This site on a MoaD/ThiS family protein from Methanogenium poses a mixed chemical problem. Aromatic and aliphatic side chains lie among arginines and glutamates, beside a tail rich in proline and glycine. A binder has to cover the greasy patches without stranding the charges around them.

Target sequence: MKITIRSFARFREIFGEARTIETTGDAKPKNVLYSLCEDEGCTELLFVPDGTLHPHITVMLNGKRLSARETEETTLTAGDVLVIYPPVSGG

Starting design, a 79-residue helical minibinder: NNQSEEEMTNEDIDKIIEKNPKEFFAIVDDVDTEEELKRSKARARRFARSQGLSPAQVRKLAEFFFELIDVIYELRKRQ

Folding the sequences together gives this model.
């Protein structure tokens, strides 16, 4: 199935404005983003060393913000759009 | 090209947003209707003007928000 990744800010310079990813029917947002980072050689951009997403990266699924848990547990469907933006939490 | 003007990079945008998380979410969270989208665009413009930036930089920061909230609005309408 096909998923679109829309990237903003400094993520856009690495991943482009929009990118279509071919993935399996059980894909989770975290897994799709991990594969994207492996293809670009930039895993540390989105992921901490233990393999989880940086906790304050903004990930939206079809315009709805996802919690960190939701990025691991939500099953994607064909035509879904993920929007990613660098960390926003204070500090 | 614009070598004589200060350009705003994506990293510059990121730093401004990181320092202003409440304003970022206030702009992007409520864009379910055309009226909310219009209000969020006005808020984004006001926020950009408040950051002590050149006119060209204000435009680039506002355009970043406009693009982002247009995408969010379009995606939510499809639901």
């Amino acid at each position: 199935m096909k998923i679109t990744i829309r990237s903003f800010a400094r993520f856009r310079e690495i991943f482009g404005e929009a990118r279509t990813i071919e993935t399996t029917g059980d894909a989770k947002p975290k897994n799709v983003l991990y594969s994207l980072c492996e293809d670009e050689g930039c895993t540390e951009l989105l992921f901490v060393p233990d393999g989880t997403l940086h906790p304050h990266i903004t990930v939206m699924l079809n315009g709805k913000r996802l919690s960190a848990r939701e990025t691991e547990e939500t099953t994607l469907t064909a035509g879904d759009v993920l929007v990613i933006y660098p960390p926003v939490s204070g500090g | 090209n614009n070598q004589s003007e200060e350009e705003m990079t994506n990293e510059d945008i990121d730093k401004i947003i990181e320092k202003n998380p409440k304003e970022f979410f206030a702009i992007v969270d409520d864009v379910d209707t055309e009226e909310e989208l219009k209000r969020s665009k006005a808020r984004a413009r006001r926020f950009a003007r408040s950051q002590g930036l050149s006119p060209a930089q204000v435009r680039k920061l506002a355009e970043f928000f406009f693009e982002l909230i247009d995408v969010i609005y379009e995606l939510r309408k499809r639901q």

Every structure and outcome here came from computational prediction, and none was measured. Mutations always refer to the binder, and target residues are labelled as such.

## Variant 1

The predicted effect of p.Asp14Leu + p.Phe25Leu + p.Leu68Val on binding, judged against the starting design, was a large reduction. Asp14 (helix 1) had formed a salt bridge with target Arg10, while Phe25 (helix 2) had rested on target Arg65 and Val88, and Leu68 (helix 4) on target Phe8. No reliable pose emerged to show which change mattered.

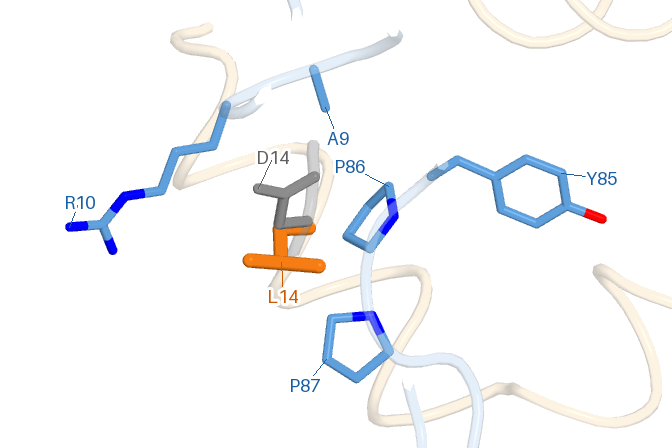
Position 14 in p.Asp14Leu, with the old side chain gray, the new one orange, and target residues including Arg10 and Tyr85 blue. Each close-up shows one of several predicted models, with close polar atoms joined by dashes; the discussion ignores those that don't recur across predictions.

## Variant 2

Basically, p.Asn10Glu + p.Val28Ile + p.Leu37Arg left predicted binding where it was. In helix 1, Glu10 lost the asparagine's hydrogen bonds to target Ala9 and Glu13. The larger Ile28 (helix 2) settled against target Met60, perhaps compensating, while position 37 (helix 3) stayed off the interface. The starting design was kept.

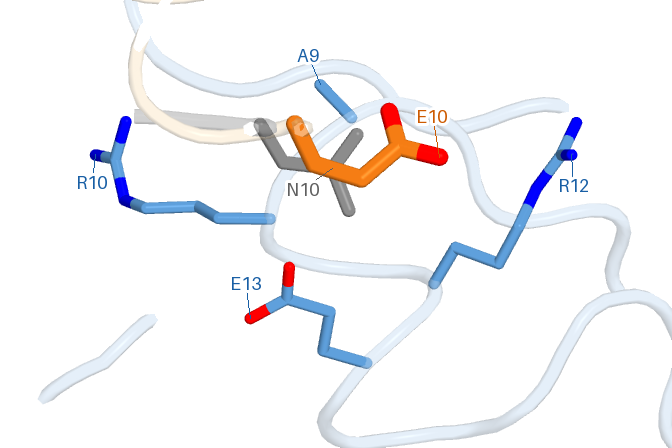
The p.Asn10Glu mutation beside target Ala9, Arg10 and Glu13.

## Variant 3

The p.Glu11Asp + p.Asp14Phe + p.Glu18Ser change, all in helix 1, seemed to hurt predicted binding badly. Phe14 lay against target Pro86 and Pro87 but gave up the salt bridge to target Arg10, which Asp11 only grazed. Ser18 made little contact. Leaving that arginine unpaired may have contributed.

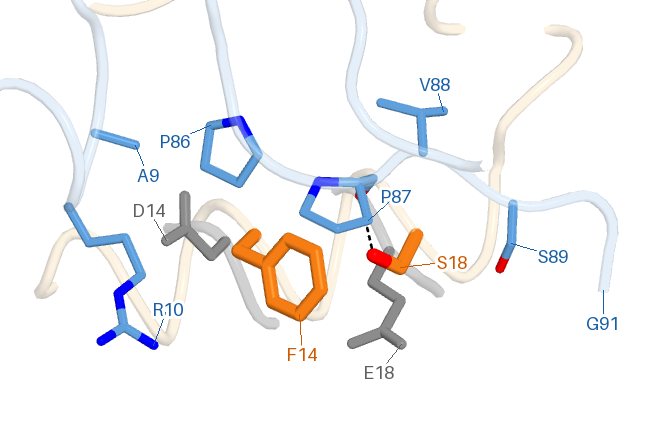
The p.Asp14Phe + p.Glu18Ser pair near target Arg10, Pro86 and Pro87.

## Variant 4

Against the target, the p.Asp14Thr + p.Ile72Leu + p.Leu75Ala form was predicted to perform on a par with the starting design, which stayed. Thr14 lost the salt bridge. In helix 4, Ala75 let go of target Gly63, while Leu72 reached beyond target Met60 to Gly63 and Val83, possibly offsetting the losses.

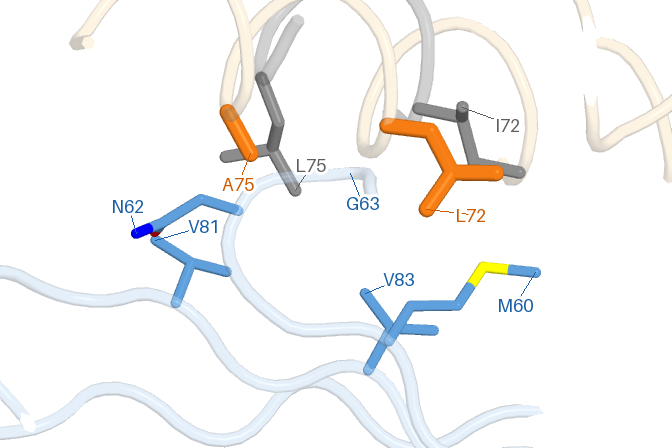
The p.Leu75Ala + p.Ile72Leu pair against target Met60, Gly63 and Val83.

## Variant 5

The computed effect of p.Glu18Asp + p.Phe25Thr + p.Gln79Met on binding was a steep reduction. Asp18 gained hydrogen bonds to target Ser89, and the terminal Met79 still touched target Asn62. However, the small Thr25 left target Val88, and binder Asp29 lost its salt bridge to target Arg65. Those losses plausibly outweighed the new bonds.

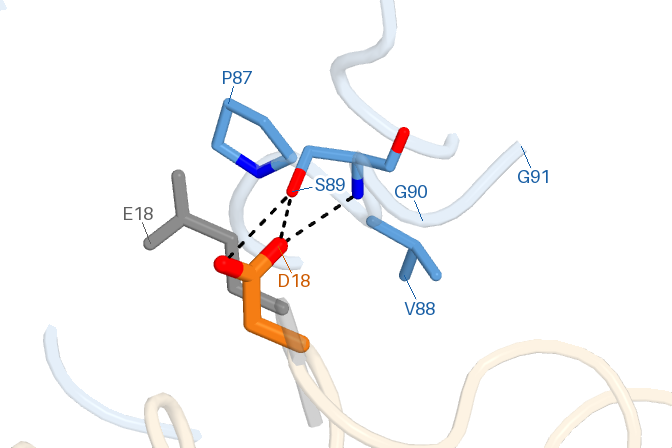
The p.Glu18Asp mutation beside target Pro87, Val88 and Ser89.

## Variant 6

Basically, p.Phe25His + p.Val28Ile + p.Val71Leu pushed predicted binding upward. His25, offering both a flat ring and polar nitrogens, stayed on target Val88 and hydrogen-bonded to target Arg65. Ile28 met target Tyr85, although binder residues 14, 17 and 64 left it. Leu71 (helix 4) extended from target Phe8 to Arg6 and Val83, suggesting a better fill. No mutation could be credited alone, and all three were carried forward.

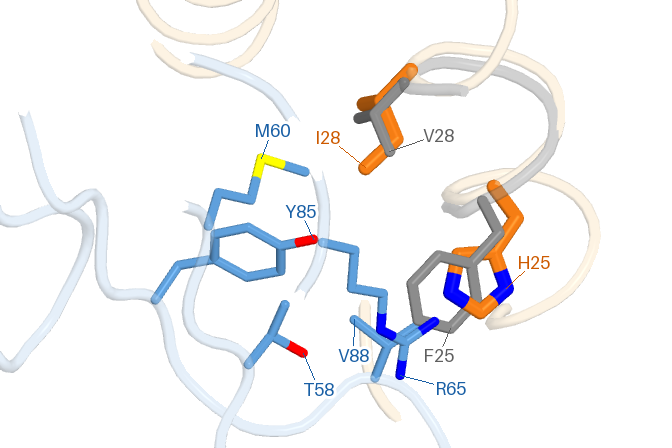
The p.Phe25His + p.Val28Ile pair near target Arg65, Tyr85 and Val88.

## Variant 7

The p.Asn10Lys + p.Glu18Thr + p.Arg78Glu change seemed to hurt greatly, relative to the predicted binding of variant 6, now the best design so far. Lys10 traded hydrogen bonds for a salt bridge with target Glu13, and Thr18 bonded to the backbone of target Pro87. Glu78 (helix 4) made no lasting contact, and binder Leu71 slipped off target Val83. The contacts did not readily explain so large a fall.

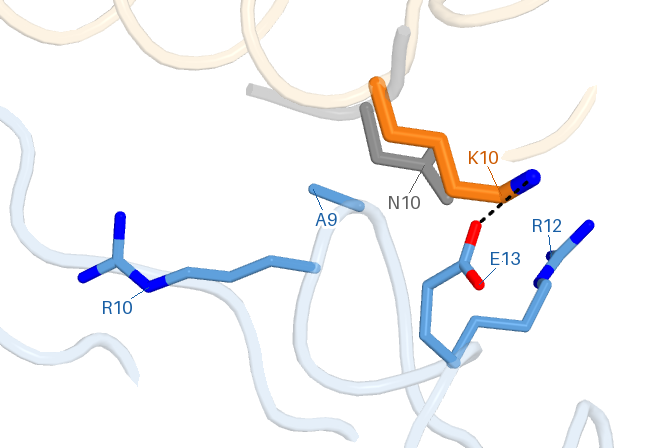
The p.Asn10Lys mutation beside target Ala9 and Glu13.

## Variant 8

The p.Asn10Glu + p.Pro21Gly + p.Phe24Arg form was predicted to perform far worse than the best design so far. In helix 2, Gly21 lost most of proline's contact with target Val88 and Ser89. Arg24 hydrogen-bonded to target Thr58 but brought charge against target Tyr85 and Val88. Glu10 again lost its hydrogen bonds, but had been tolerated in variant 2, making helix 2 the likelier cause.

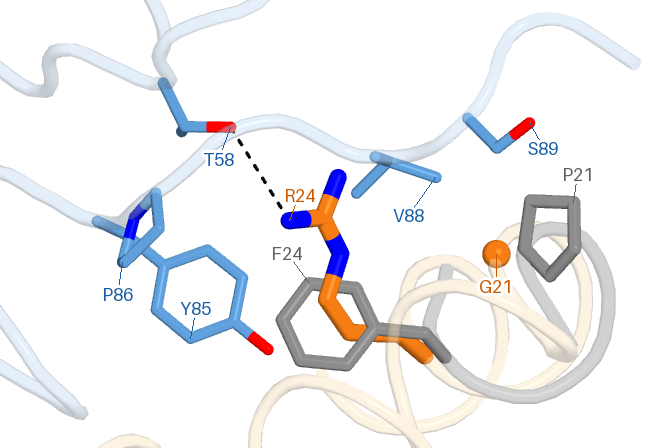
The p.Phe24Arg + p.Pro21Gly pair near target Thr58, Tyr85 and Val88.

## Variant 9

The modelled effect of p.Asp14Asn + p.Glu67Ile + p.Leu71Ile on binding was a large reduction. Asn14 hydrogen-bonded to target Tyr85, but the salt bridges from position 14 to target Arg10 and from position 67 (helix 4) to target Arg12 both vanished. Ile71 also fell short of target Val83. Removing acids opposite arginines was probably costly.

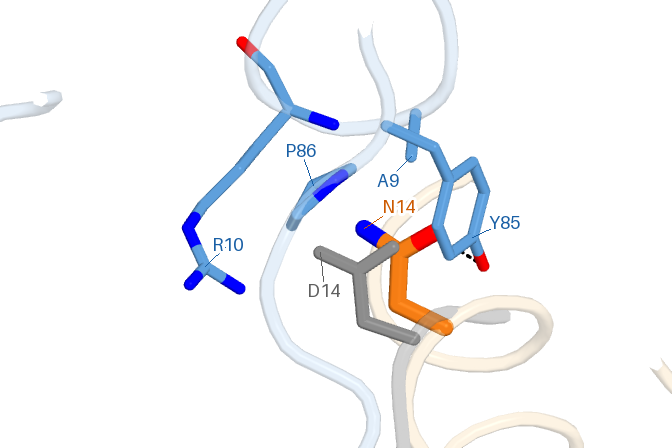
The p.Asp14Asn mutation near target Arg10 and Tyr85.

## Variant 10

Basically, p.Pro21Gln + p.Phe24Met + p.Leu68Phe pushed predicted binding downward. Phe68 spread from target Phe8 onto Met60, Val83 and Tyr85. Yet Gln21 moved to target His56, and binder residues 21, 24 and 25 all lost target Val88, which may have cost more than the ring gained.

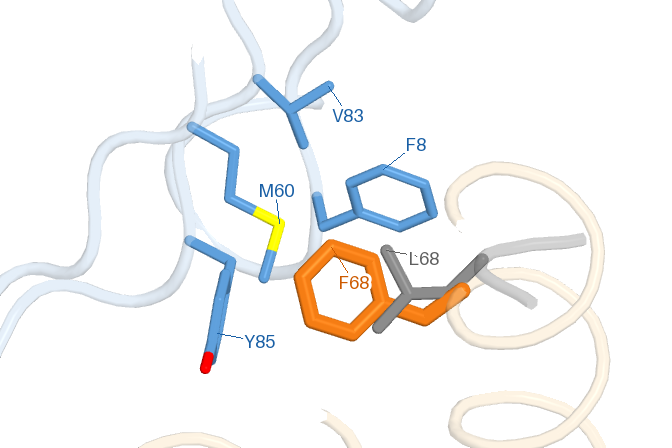
The p.Leu68Phe mutation among target Phe8, Met60, Val83 and Tyr85.

## Variant 11

The p.Ile17Thr + p.Leu68Ile + p.Gln79Asn change seemed to hurt binding in the model. Thr17 (helix 1) only brushed the target's tail, as isoleucine had. Ile68 added target Tyr85, and Asn79 lost a faint touch on target Asn62. These small shifts offered no clear explanation.

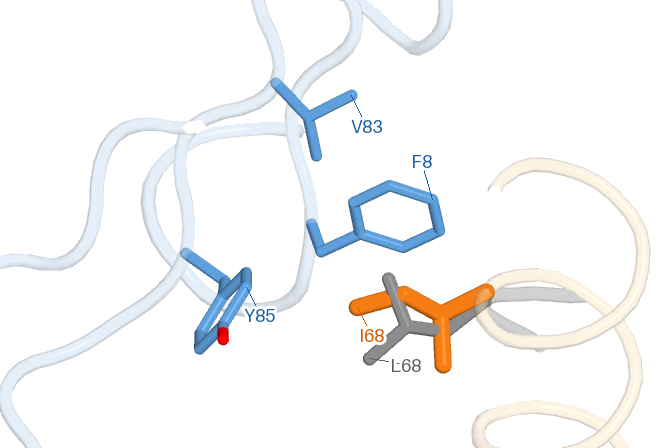
The p.Leu68Ile mutation beside target Phe8 and Tyr85.

## Variant 12

Against the target, the p.Pro21Val + p.Leu75Asn + p.Gln79Asn form was predicted to fare far worse than the best design so far. Pro21 had lain on target Val88 and Ser89, and Leu75 on target Asn62, Gly63 and Val81. A polar amide may suit that valine poorly, but there was no trustworthy pose to check.

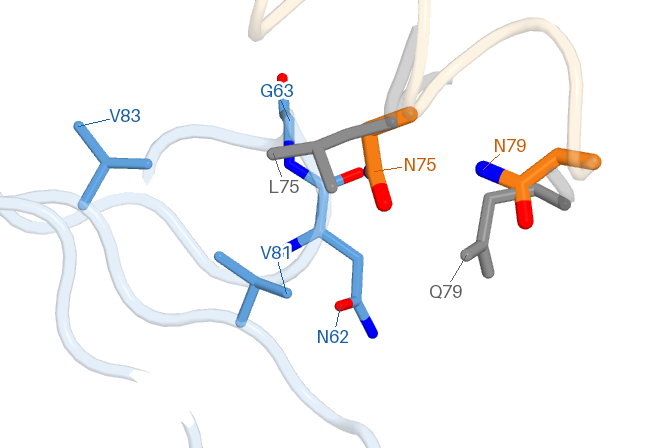
The p.Leu75Asn + p.Gln79Asn pair, overlaid on the earlier design's pose, near target Asn62 and Val81.

## Variant 13

The predicted effect of p.Glu18Ile + p.Leu71Val + p.Gln79Asn on binding was a reduction. Ile18 gained packing on target Pro87 and Ser89, and Asn79 on target Asn62. The shorter Val71 kept target Phe8 but lost Arg6 and Val83, suggesting that leucine's reach mattered.

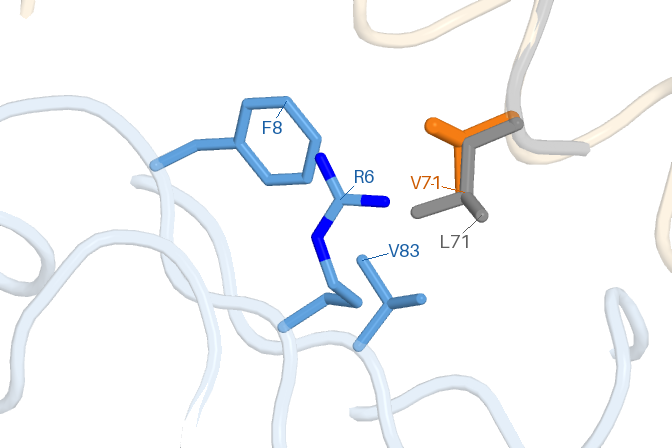
The p.Leu71Val mutation facing target Arg6, Phe8 and Val83.

## Variant 14

Basically, p.Lys15Arg + p.Glu18Ser + p.Phe24Tyr moved computed binding downward. Position 15 (helix 1) stayed clear of the target, and position 18 remained marginal. Tyr24 held target Tyr85 but lost Val88, perhaps because accommodating its hydroxyl shifted the ring.

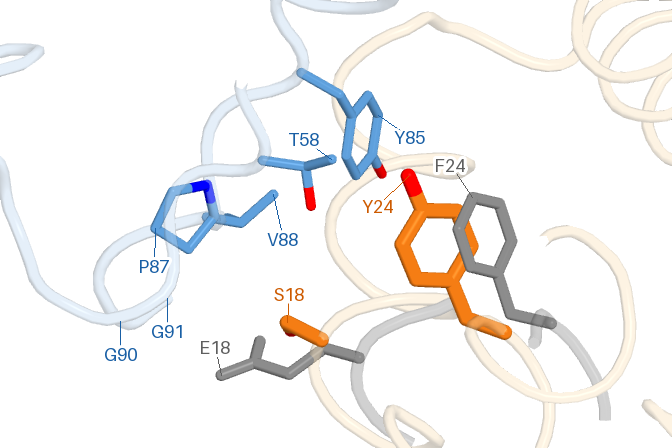
The p.Phe24Tyr + p.Glu18Ser pair near target Tyr85 and Val88.

## Variant 15

The p.His25Phe + p.Leu68Met + p.Leu75Phe change seemed to hurt predicted binding severely. Met68 added target Tyr85, and earlier contacts with that ring returned. But Phe25 could not hydrogen-bond to target Arg65, Phe75 and binder Arg76 lost packing on target Gly63, and binder Leu71 left target Val83. The bulky ring at 75 may have unseated helix 4.

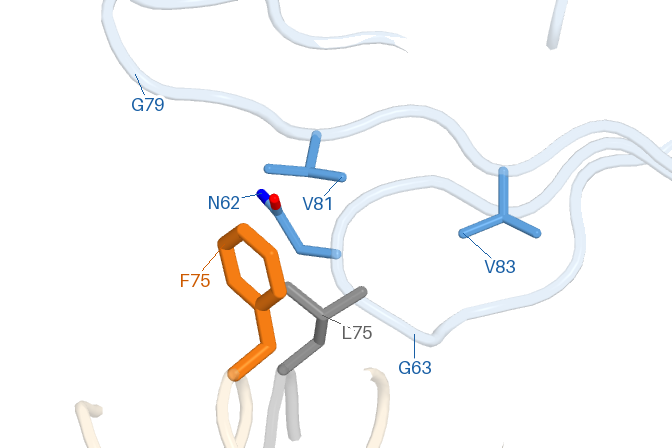
The p.Leu75Phe mutation beside target Asn62, Gly63 and Val81.

## Variant 16

The p.Glu18Asp + p.Leu68Thr + p.Leu71Phe form was predicted to perform far worse than the best design so far. The pose shifted, with Asp18 pairing with target Arg10 and binder Asn10 leaving target Ala9. Thr68 kept target Phe8, but Phe71 lost both Phe8 and Val83, as though it were too large for leucine's space.

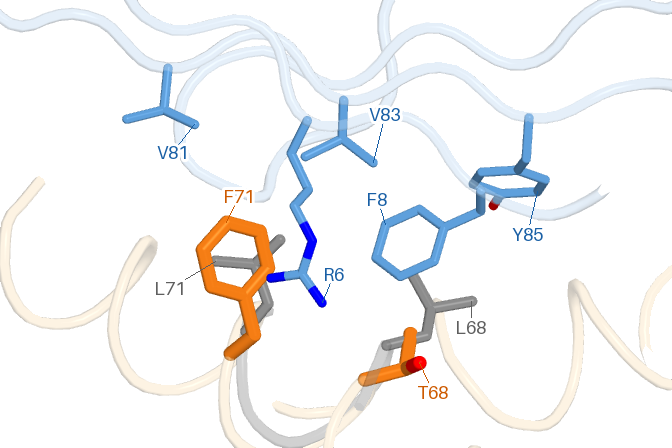
The p.Leu71Phe + p.Leu68Thr pair near target Arg6, Phe8 and Val83.

## Variant 17

The modelled effect of p.Asp14Leu + p.Leu68Phe + p.Leu71Gln on binding was a large reduction. The mutations removed the acid facing target Arg10 and put bulk and polarity beside target Phe8. With no dependable pose, their roles remained uncertain.

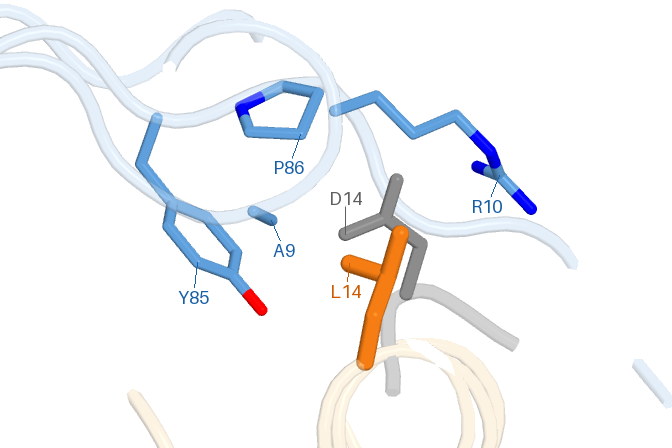
The p.Asp14Leu mutation near target Arg10, Tyr85 and Pro86.

## Variant 18

Basically, p.Glu11Asp + p.Asp14Phe + p.Lys19Arg pushed predicted binding sharply upward, and all three were carried forward. Asp11 took over the salt bridge to target Arg10, while Phe14 nestled among target Ala9, Tyr85, Pro86 and Val88. Arg19 made no steady contact, and binder His25 switched its hydrogen bond from target Arg65 to the Val88 backbone.

The same Asp11 and Phe14 had fared poorly in variant 3, with a different background and third mutation, and without that bridge. The ring therefore may pay off only when the arginine keeps a partner.

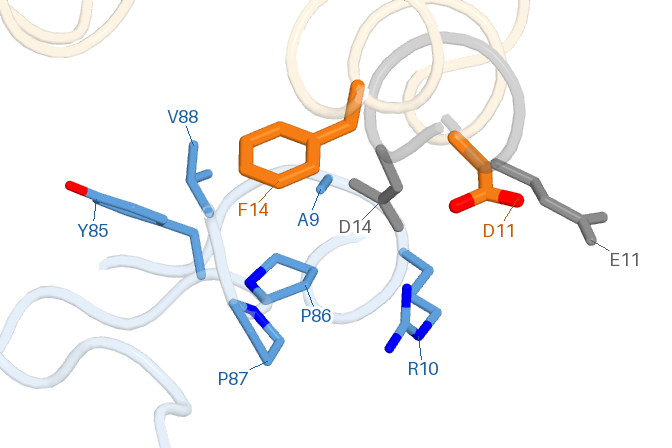
The p.Asp14Phe + p.Glu11Asp pair among target Ala9, Arg10, Tyr85 and Pro86.

## Variant 19

The p.Asp11Asn + p.Pro21Leu + p.Arg76Glu change seemed to hurt badly, against the predicted binding of variant 18. It neutralized the partner of target Arg10, replaced a proline skimming the target's tail, and reversed the charge of a helix 4 residue that had hydrogen-bonded to the target Gly63 backbone. No credible pose emerged to separate these effects.

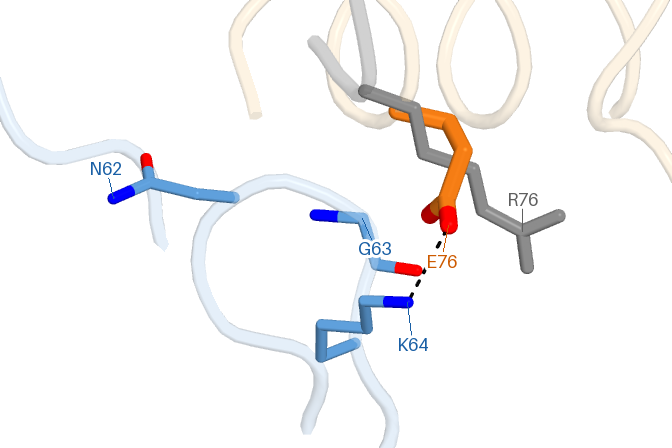
The p.Arg76Glu mutation near target Asn62, Gly63 and Lys64.

## What the predictions favored

Variant 18 was the best overall, with a confidently modelled interface and far better predicted binding than the start. It carried p.Glu11Asp + p.Asp14Phe + p.Lys19Arg + p.Phe25His + p.Val28Ile + p.Val71Leu.

Final sequence: NNQSEEEMTNDDIFKIIERNPKEFHAIIDDVDTEEELKRSKARARRFARSQGLSPAQVRKLAEFFFELIDLIYELRKRQ

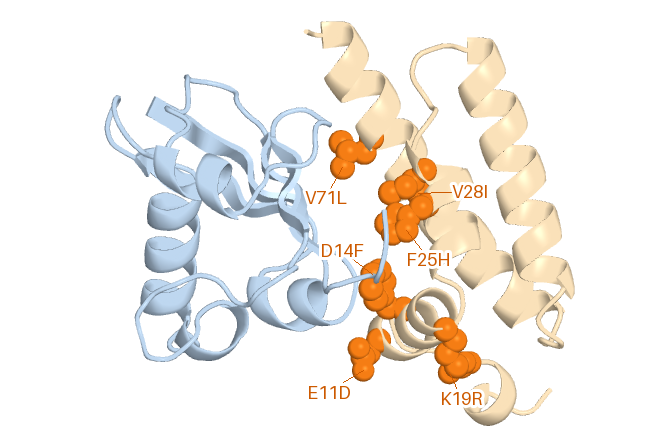
The final complex, with the target pale blue, the binder pale orange and side chains that differ from the start as orange spheres.

The predictions favored a nonpolar center with polar partners around it. On the binder, Phe14, Ile17 and Phe24 covered the target's Tyr85 to Val88 stretch, and His25 added a ring able to hydrogen-bond to the tail's backbone. Leucines at 68, 71 and 75, with Phe64 and Ile72, covered target Phe8, Met60, Val81 and Val83. At the rim, Asp11 paired with target Arg10, Glu67 with target Arg6 and Arg12, Asn10 with target Glu13, and Arg76 with target Gly63.

Because mutations came in groups, the cautions remain inferences. The predictions disfavored replacing Pro21 or Phe24, loosening the hold on target Val88, moving away from leucine at 71, placing a bulky or polar residue at 75, and removing acids opposite the target's arginines without compensation. New hydrogen bonds at position 18 did not rescue the designs that made them.